# Nanobody variants against rubrerythrin

The target is rubrerythrin: MDNIKGSRTERNLLTAFAGESQGRNRYTFYSLQAKNEGLHQIAEAFSVAADNEREHARKLYSFLGDSRSIEIKASFPANAIGTTKENLESAIAGEKMEYEVVYPEFAQIAQEEGFKDIAEVFLLIAEIEKYHEKRFSQLLRNLESNRLYIRERVSKWQCTNCGYVHEVAQAPDNCALCEASKSYFTLLYED

The starting nanobody, numbered sequentially along its chain, is: QVQLVESGGGLVQPGGSLRLSCAASGITISRYLTGWYRQAPGKQRELVARSNSDGFTIYADSVKGRFTISRDNDKSTVYLQMNSLKPEDTAVYYCNIIRIVGPRGTPERSWGQGTQVTVSS

Here is the predicted structure of the unmutated complex.
């Protein structure tokens, strides 16, 4: 069954596209808020996630036909843009809902309707969203514990403005190459 | 370097069973999508089964109810239990792992060399 017209999966594809598009915009706004707070590590994480969600939306849209408008009914996050801590909390909750509930349900329905390629895409997106949730969770823990720029051991710190790498216990006050402030450093190889 | 080695293929009669194994070295598989693909002569490689890190599974319609994907995280091994085998299941079977790597969360696919399964009387 190759034609998705009229299926639950057709509606779920557009719902997922709308959700990814909405999340992409929210993460772009969260990135700006993090920059305004001098939290460039977190701003970059939101920017990367927004880029990923744009490409998720493109992939999901590619399965839709060239025909008609599709009506959907769905709920999306509408909370205000807050502090970076609050935005991380919102992002973590949203990502967990997506990878624990939404995308597995859509994958199940797609498989039941005979669209195994679409089901696989839903699962892959869920796995990437799980990766981003874990990334955001680690950043939130580090923000709350004052560990964004300090570790117990010598570590590799990369300037996100110019790429320079420094091996020290805490991020330098300024990048040795481009002179960007400490707020631009992120830890390499932190998993 | 990630290496995947499949085993357990062979010749089997219709209605028989085989259990394929895929040993992964250089990684732990607990956080990855695992899967099996197959390719019959003259045909494109097709998905047989996929599993994510939480155990959610997808099967091709042609194998639903007959094949089961599983994993043993302690042994870094992926399995495909194949029951009620049919001549149409004859193919080279490939293990596949998808990792999310790097600071940007990039999907990276790894493939094994394949193991032959032949279902014939």
């Amino acid at each position: 069954m190759d034609n998705i017209k009229g299926s639950r999966t057709e509606r779920n594809l557009l719902t997922a596209f709308a959700g990814e598009s909405q999340g992409r915009n929210r993460y772009t706004f969260y990135s700006l808020q993090a920059k305004n707070e001098g939290l460039h590590q977190i701003a970059e994480a939101f920017s990367v996630a927004a880029d990923n969600e744009r490409e998720h939306a493109r992939k999901l849209y590619s399965f839709l036909g060239d025909s008609r408008s599709i009506e959907i009914k769905a709920s999306f996050p509408a909370n205000a843009i807050g502090t970076t801590k609050e935005n991380l909390e919102s992002a973590i909750a949203g990502e967990k809902m997506e990878y624990e509930v939404v995308y597995p349900e859509f994958a199940q329905i797609a498989q039941e309707e005979g669209f195994k390629d679409i089901a696989e895409v839903f699962l892959l997106i869920a796995e990437i969203e799980k990766y981003h949730e874990k990334r955001f969770s680690q950043l939130l823990r580090n923000l709350e514990s004052n560990r964004l720029y300090i570790r117990e051991r010598v570590s590799k710190w990369q300037c996100t403005n110019c790429g320079y790498v420094h091996e020290v216990a805490q991020a330098p006050d300024n990048c040795a190459l481009c002179e960007a402030s400490k707020s631009y450093f992120t830890l390499l190889y932190e998993d | 370097q990630v290496q995947l080695v499949e085993s357990g293929g062979g010749l089997v009669q219709p209605g028989g069973s085989l259990r394929l194994s895929c040993a992964a070295s250089g990684i732990t598989i607990s956080r990855y999508l695992t899967g099996w693909y197959r390719q019959a002569p003259g045909k494109q490689r097709e998905l047989v089964a996929r599993s994510n890190s939480d155990g959610f599974t997808i099967y091709a319609d042609s194998v639903k109810g007959r094949f089961t994907i599983s994993r043993d995280n302690d042994k870094s091994t992926v399995y495909l239990q194949m029951n009620s085998l049919k001549p149409e299941d004859t193919a080279v079977y490939y293990c596949n792992i998808i990792r999310i790597v790097g600071p940007r969360g990039t999907p990276e696919r790894s493939w094994g060399q394949g193991t032959q399964v032949t279902v014939s009387s």

The structures and binding effects described here, however plausible, are computed predictions rather than measurements.

1. Is R31S + F56G + R109F predicted to improve on the starting design's binding? Result: No, it makes predicted binding far worse. In the starting nanobody, Phe56 of CDR2 rests against target Ala107, Gln108 and Leu123, while Arg31 of CDR1 and Arg109 of CDR3 only graze the target. The variant cannot be placed reliably. Losing the ring is a plausible cause, though the three mutations are not separated. The starting design remains the incumbent.

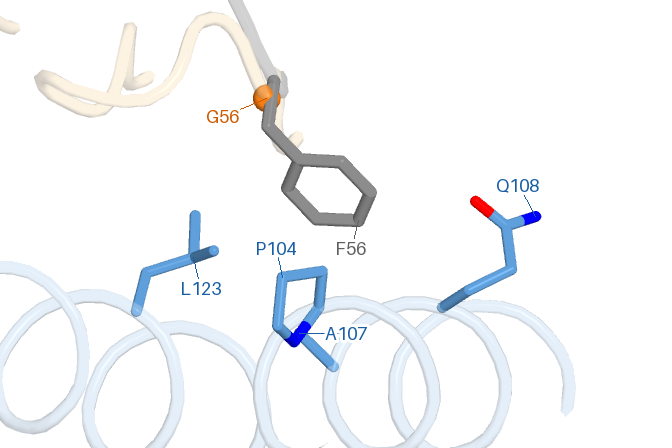
F56G, with the variant laid onto the earlier design's pose, shows the old side chain in gray, the new residue in orange and target Pro104, Ala107, Gln108 and Leu123 in blue. Only one of the repeated predictions is pictured each time, with dashes for its possible hydrogen bonds; the text goes by what most predictions agree on, which may be fewer bonds.

2. How does predicted affinity change with F56Y? Result: Predicted affinity falls. Tyrosine keeps the binder's aromatic ring and adds only a hydroxyl, yet no dependable binding pose emerges. The helical patch at target Ala107, Gln108 and Leu123 may suit a ring without a polar tip. The mutation is dropped.

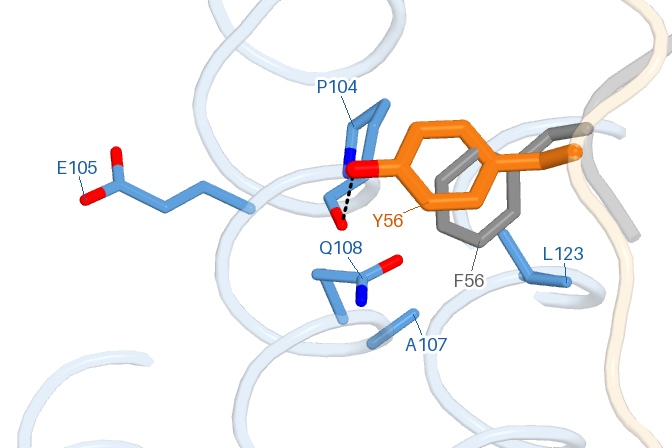
F56Y is shown with target Pro104, Ala107, Gln108 and Leu123.

3. Suppose P103R is swapped in. Would that be an upgrade for binding? Result: No, it is predicted to be more of a wash. Binder Pro103, in CDR3, brushes target Val48 and Tyr131. Arginine reaches more target residues, including Glu44, but only glancingly, which may explain the lack of benefit. Elsewhere, binder Leu33 gains contact with target Leu124. The incumbent stays.

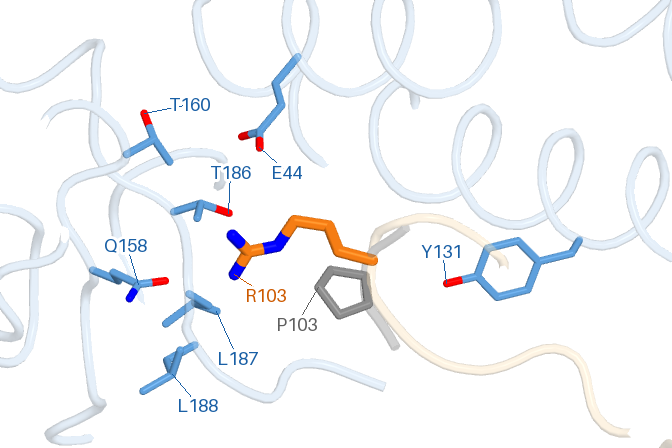
P103R is shown with target Glu44, Tyr131, Gln158 and Thr186.

4. Does I100V + P103R + P107L improve binding to the target? Result: Yes, predicted binding improves. All three lie in CDR3. Where binder Ile100 meets only target Tyr131, Val100 also meets Glu127 and Ile128. Binder Leu107 keeps proline's contact with target Ile128 and adds Leu124, which binder Ile98 now touches too. Binder Arg103 forms a salt bridge with target Glu44 and a hydrogen bond to the Leu187 backbone, though it sits near the positive Arg135. Binder Ser53 loses its hydrogen bond to target Glu127. Broader nonpolar packing along the helix may drive the gain, but no single mutation can take credit. This variant becomes the incumbent.

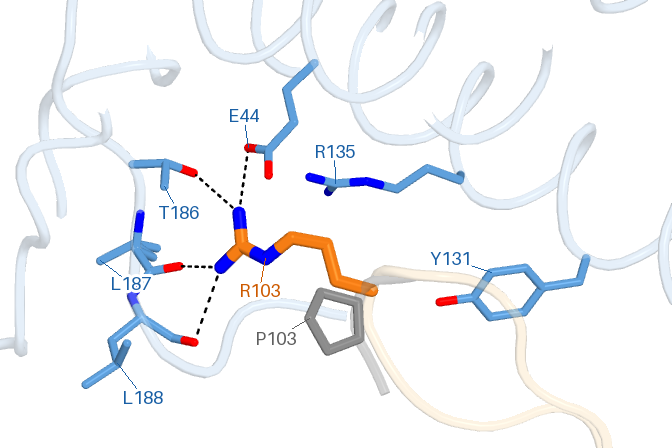
P103R is shown with target Glu44, Tyr131, Arg135 and Leu187.

5. What change in predicted affinity results from R31I + Y59F + R103M? Result: Predicted affinity falls. Binder position 31 stays peripheral, and Phe59 in CDR2 retains the backbone hydrogen bond to target Gln111. Binder Met103 gives up arginine's bonds to target Glu44 and Leu187 and merely skims the surface. That is the most visible loss, but proline and arginine fare alike in variant 3, so the other mutations may contribute. None is kept.

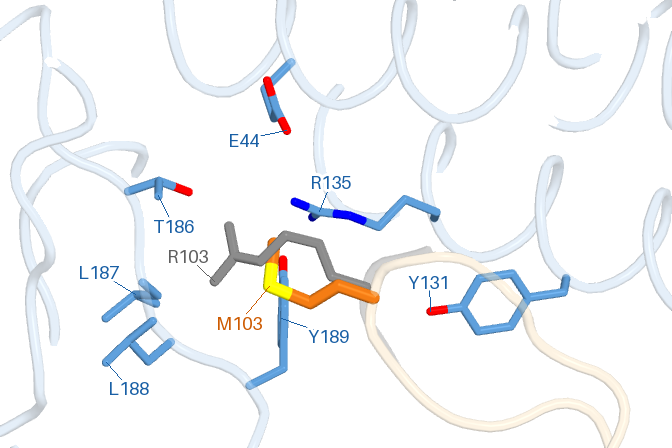
R103M is shown with target Glu44, Tyr131, Arg135 and Leu187.

6. Would swapping in R31K + F56V + V100N be an upgrade for binding? Result: No, it is a large predicted downgrade. Valine shortens binder residue 56, whose ring lies against target Ala107, Gln108 and Leu123. Asparagine puts a polar amide where binder Val100 meets target Glu127, Ile128 and Tyr131. Either could disrupt packing, but the variant has no trustworthy pose in which to check. The incumbent is unchanged.

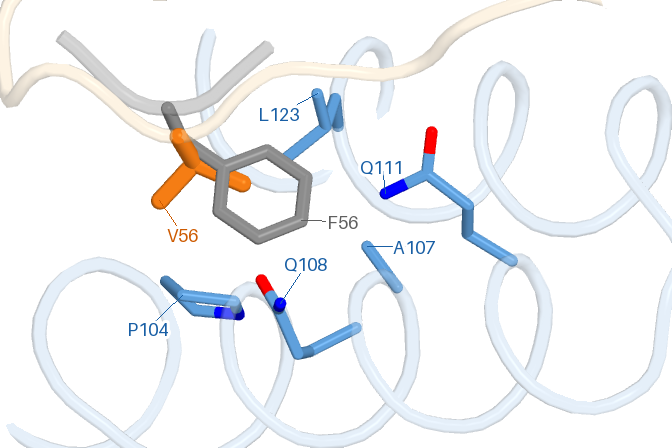
F56V is shown with target Ala107, Gln108, Gln111 and Leu123.

7. Does D54K + I58R + I98E improve binding to the target? Result: No, it makes predicted binding much worse. In the incumbent, Asp54 of CDR2 pairs with target Lys130, Ile58 of CDR2 nestles among target Gln111, Lys116, Ala119, Glu120 and Leu123, and Ile98 of CDR3 meets target Leu124. The mutations reverse one charge and put charges at two packing positions, any of which might explain why no reliable complex is modelled. All three are discarded.

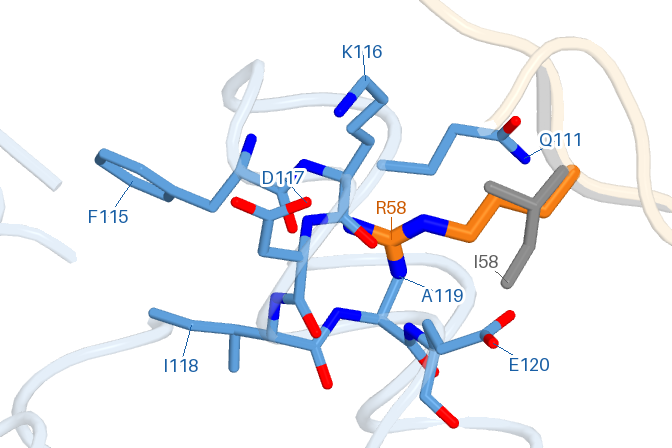
I58R, with the variant laid onto the earlier design's pose, is shown with target Gln111, Lys116, Ala119 and Glu120.

8. How does predicted affinity respond to D54N? Result: Predicted affinity holds steady. Binder Asp54 has a salt bridge to target Lys130, whereas the neutral Asn54 makes no lasting target contact. The bridge therefore seems to contribute little, perhaps because water solvates the separate charges about as well. The incumbent keeps aspartate.

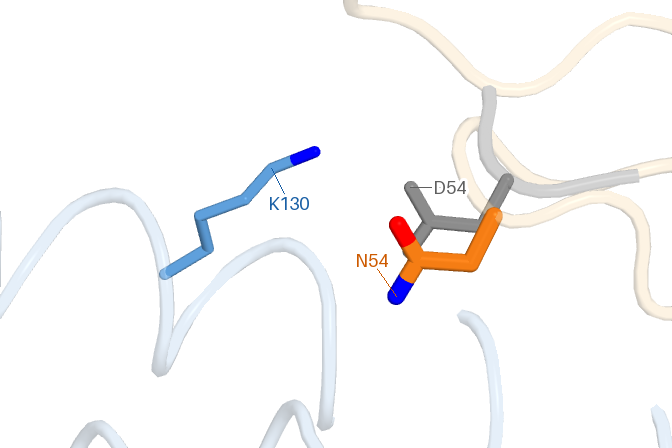
D54N is shown with target Lys130.

9. Suppose L33A is swapped in. Would that be an upgrade for binding? Result: No, the prediction is a steep downgrade. Binder Leu33, in CDR1, lies against target Leu124 and Glu127. With only a methyl group left there, the nanobody finds no convincing pose. This single mutation suggests that leucine's nonpolar bulk is an important support for the interface. Leucine stays.

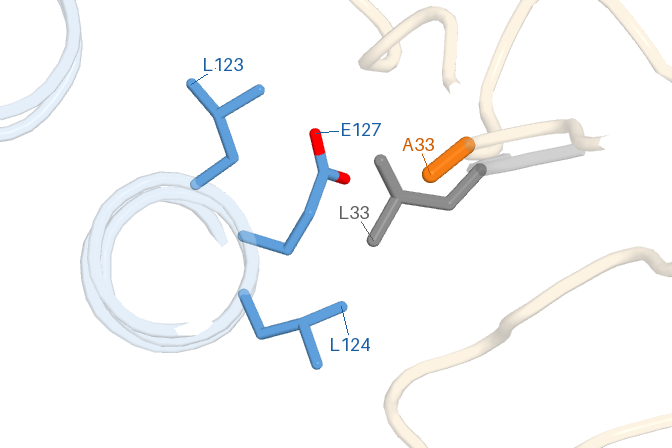
L33A is shown with target Leu123, Leu124 and Glu127.

10. Does N52D improve binding to the target? Result: No, it makes predicted binding worse. Binder Asn52, in CDR2, makes only faint contact with target Leu123 and Glu127. Aspartate has nearly the same shape but brings a negative charge close to that glutamate. Repulsion probably outweighs the hydrogen bond that binder Ser53 regains with target Glu127. The mutation is not kept.

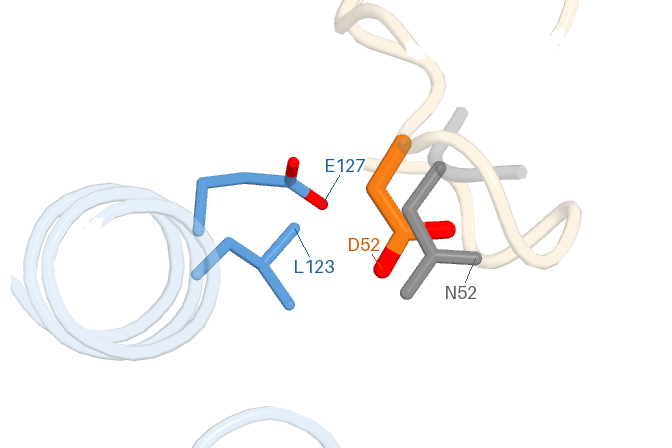
N52D is shown with target Leu123 and Glu127.

11. What happens to predicted affinity with L33H + Y59R + G105D? Result: Predicted affinity falls sharply. A polar ring replaces binder Leu33 beside target Leu124 and Glu127. Charges arrive at binder position 59, whose backbone bonds to target Gln111, and at CDR3 position 105, which skims target Ile128 and Tyr131. The variant's placement is uncertain. Variant 9 makes the loss of leucine a reasonable suspect, without clearing the other mutations. The incumbent stands.

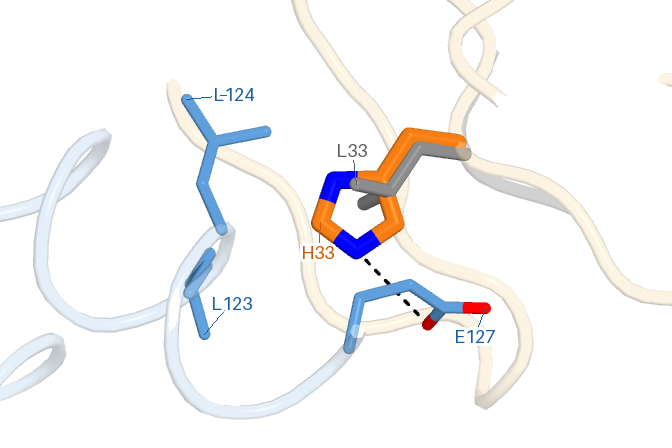
L33H is shown with target Leu123, Leu124 and Glu127.

12. Suppose F56Y is swapped into the present incumbent, with its altered CDR3. Would that be an upgrade for binding? Result: No, it is again a predicted downgrade. This time there is a pose to inspect: binder Tyr56 keeps target Leu123 but trades Ala107 and Gln108 for Pro104. The hydroxyl appears to move the ring to a less favorable seat. Phenylalanine is retained.

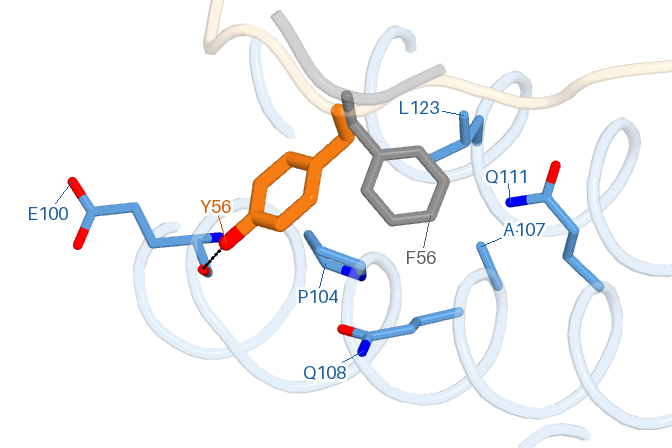
F56Y is shown with target Pro104, Ala107, Gln108 and Leu123.

13. Does G102E + R104G + G105W improve binding to the target? Result: No, it is predicted to be roughly neutral. In the binder's CDR3, Glu102 exchanges a backbone hydrogen bond to target Tyr131 for packing against it and a salt bridge to target Lys134. Binder Gly104 keeps the backbone bond to target Asn52 but loses arginine's Val48 contact and Asp51 salt bridge. Binder Trp105 spreads over target Val48, Ala49, Tyr131, His132 and Arg135, while binder Arg103 loses its bridge to target Glu44. Gains and losses plausibly cancel, and the incumbent remains.

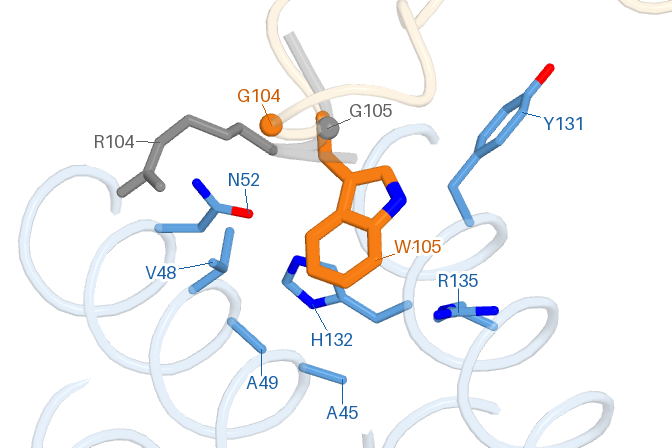
G105W and R104G are shown with target Val48, Ala49, Asn52, Tyr131, His132 and Arg135.

14. What change in predicted affinity results from F56W? Result: Predicted affinity falls. With tryptophan replacing the binder ring that contacts target Ala107, Gln108 and Leu123, the complex cannot be modelled with confidence. Taken with the tyrosine variants, this suggests that the site depends on phenylalanine's particular size and shape. The mutation is discarded.

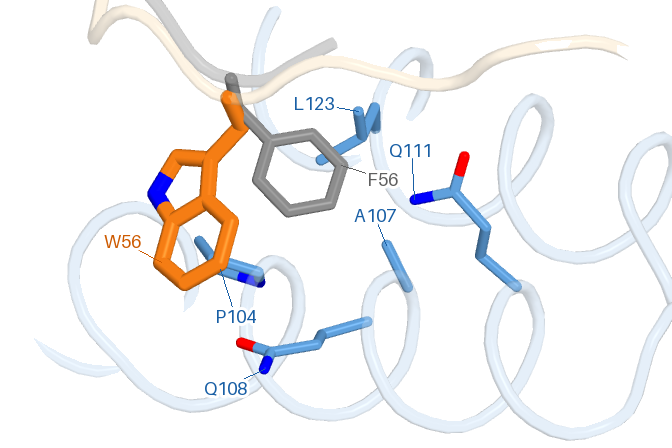
F56W is shown with target Ala107, Gln108, Gln111 and Leu123.

15. Would swapping in S53T be an upgrade for binding? Result: Yes, it is a predicted upgrade. Serine and threonine at this CDR2 position both form a hydrogen bond with target Lys130, so the contacts do not explain the gain. Threonine's branched side chain might steady the loop while preserving the hydroxyl. Thr53 joins the incumbent.

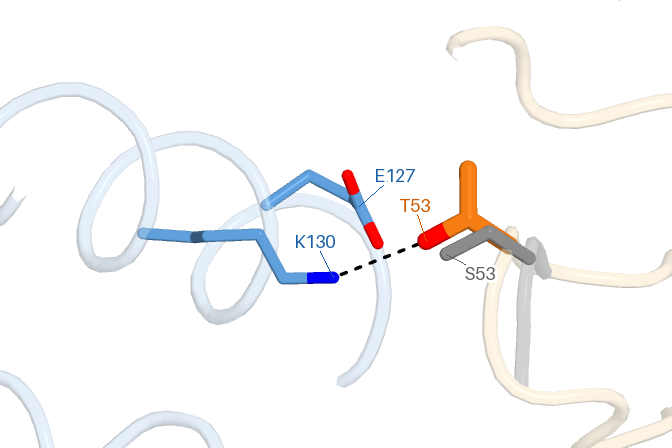
S53T is shown with target Glu127 and Lys130.

16. Does G105A improve binding to the target? Result: Yes, predicted binding improves. Binder Gly105 only brushes target Ile128 and Tyr131, whereas alanine settles against Tyr131. The added methyl group probably fills a small gap and may also restrain CDR3, since alanine allows fewer backbone conformations than glycine. Ala105 is carried forward.

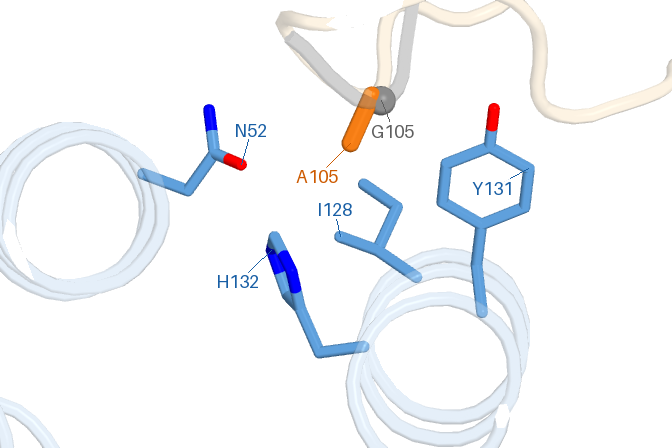
G105A is shown with target Asn52, Ile128, Tyr131 and His132.

17. How does predicted affinity change with R103P? Result: Predicted affinity holds steady. In this incumbent, binder Arg103 has a backbone hydrogen bond to target Arg135 and no longer bridges to target Glu44. Restoring proline leaves only a light touch on target Val48. As in variant 3, the two residues fare alike, which suggests that variant 4 owes more to its other mutations. The incumbent keeps arginine.

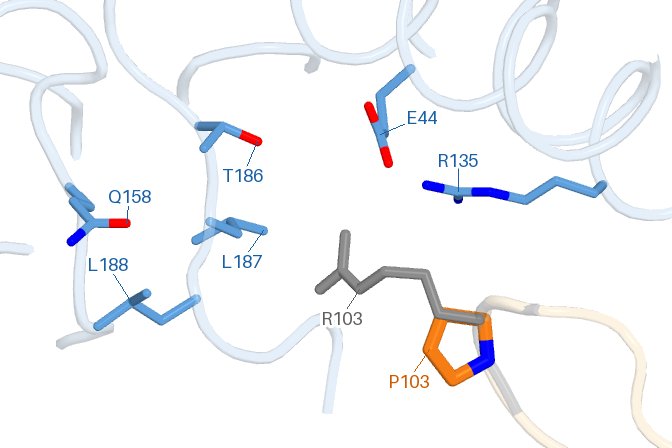
R103P is shown with target Glu44, Arg135, Gln158 and Leu187.

The best design overall is variant 16, which carries S53T + I100V + P103R + G105A + P107L. Its interface is modelled with confidence, and its predicted binding is far better than the starting nanobody's.

Its sequence is: QVQLVESGGGLVQPGGSLRLSCAASGITISRYLTGWYRQAPGKQRELVARSNTDGFTIYADSVKGRFTISRDNDKSTVYLQMNSLKPEDTAVYYCNIIRVVGRRATLERSWGQGTQVTVSS

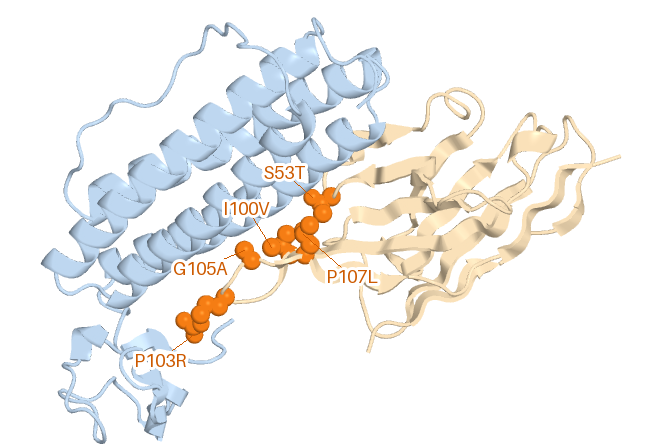
The whole final complex is shown with the target in pale blue, the binder in pale orange and the side chains that differ from the start as orange spheres.

Against rubrerythrin, the predictions favor well-fitted nonpolar side chains along the target helices. The clearest cases are binder Phe56, against target Ala107, Gln108 and Leu123, and binder Leu33, against target Glu127. Binder Ile58, Ile98, Val100 and Leu107 extend the packing from target Gln111 to Tyr131, though their mutations are tested only in combinations. At binder position 105, alanine is favored over glycine beside target Tyr131.

Polar contacts surround this packing. Threonine is favored over serine at binder position 53, and in the final model it bonds to target Glu127 and Lys130. Binder Tyr37 and Arg50 engage target Glu120, and binder residues 57 and 59 make backbone hydrogen bonds to target Gln111, although no variant isolates their worth. The charges at binder positions 54 and 103 each appear dispensable.

The predictions disfavor trimming binder Leu33 to alanine, enlarging Phe56 or adding a hydroxyl to it, and placing an acid at binder position 52 near target Glu127. Combinations that shrink binder Phe56 or put polar or charged groups at the nonpolar packing positions are also best avoided.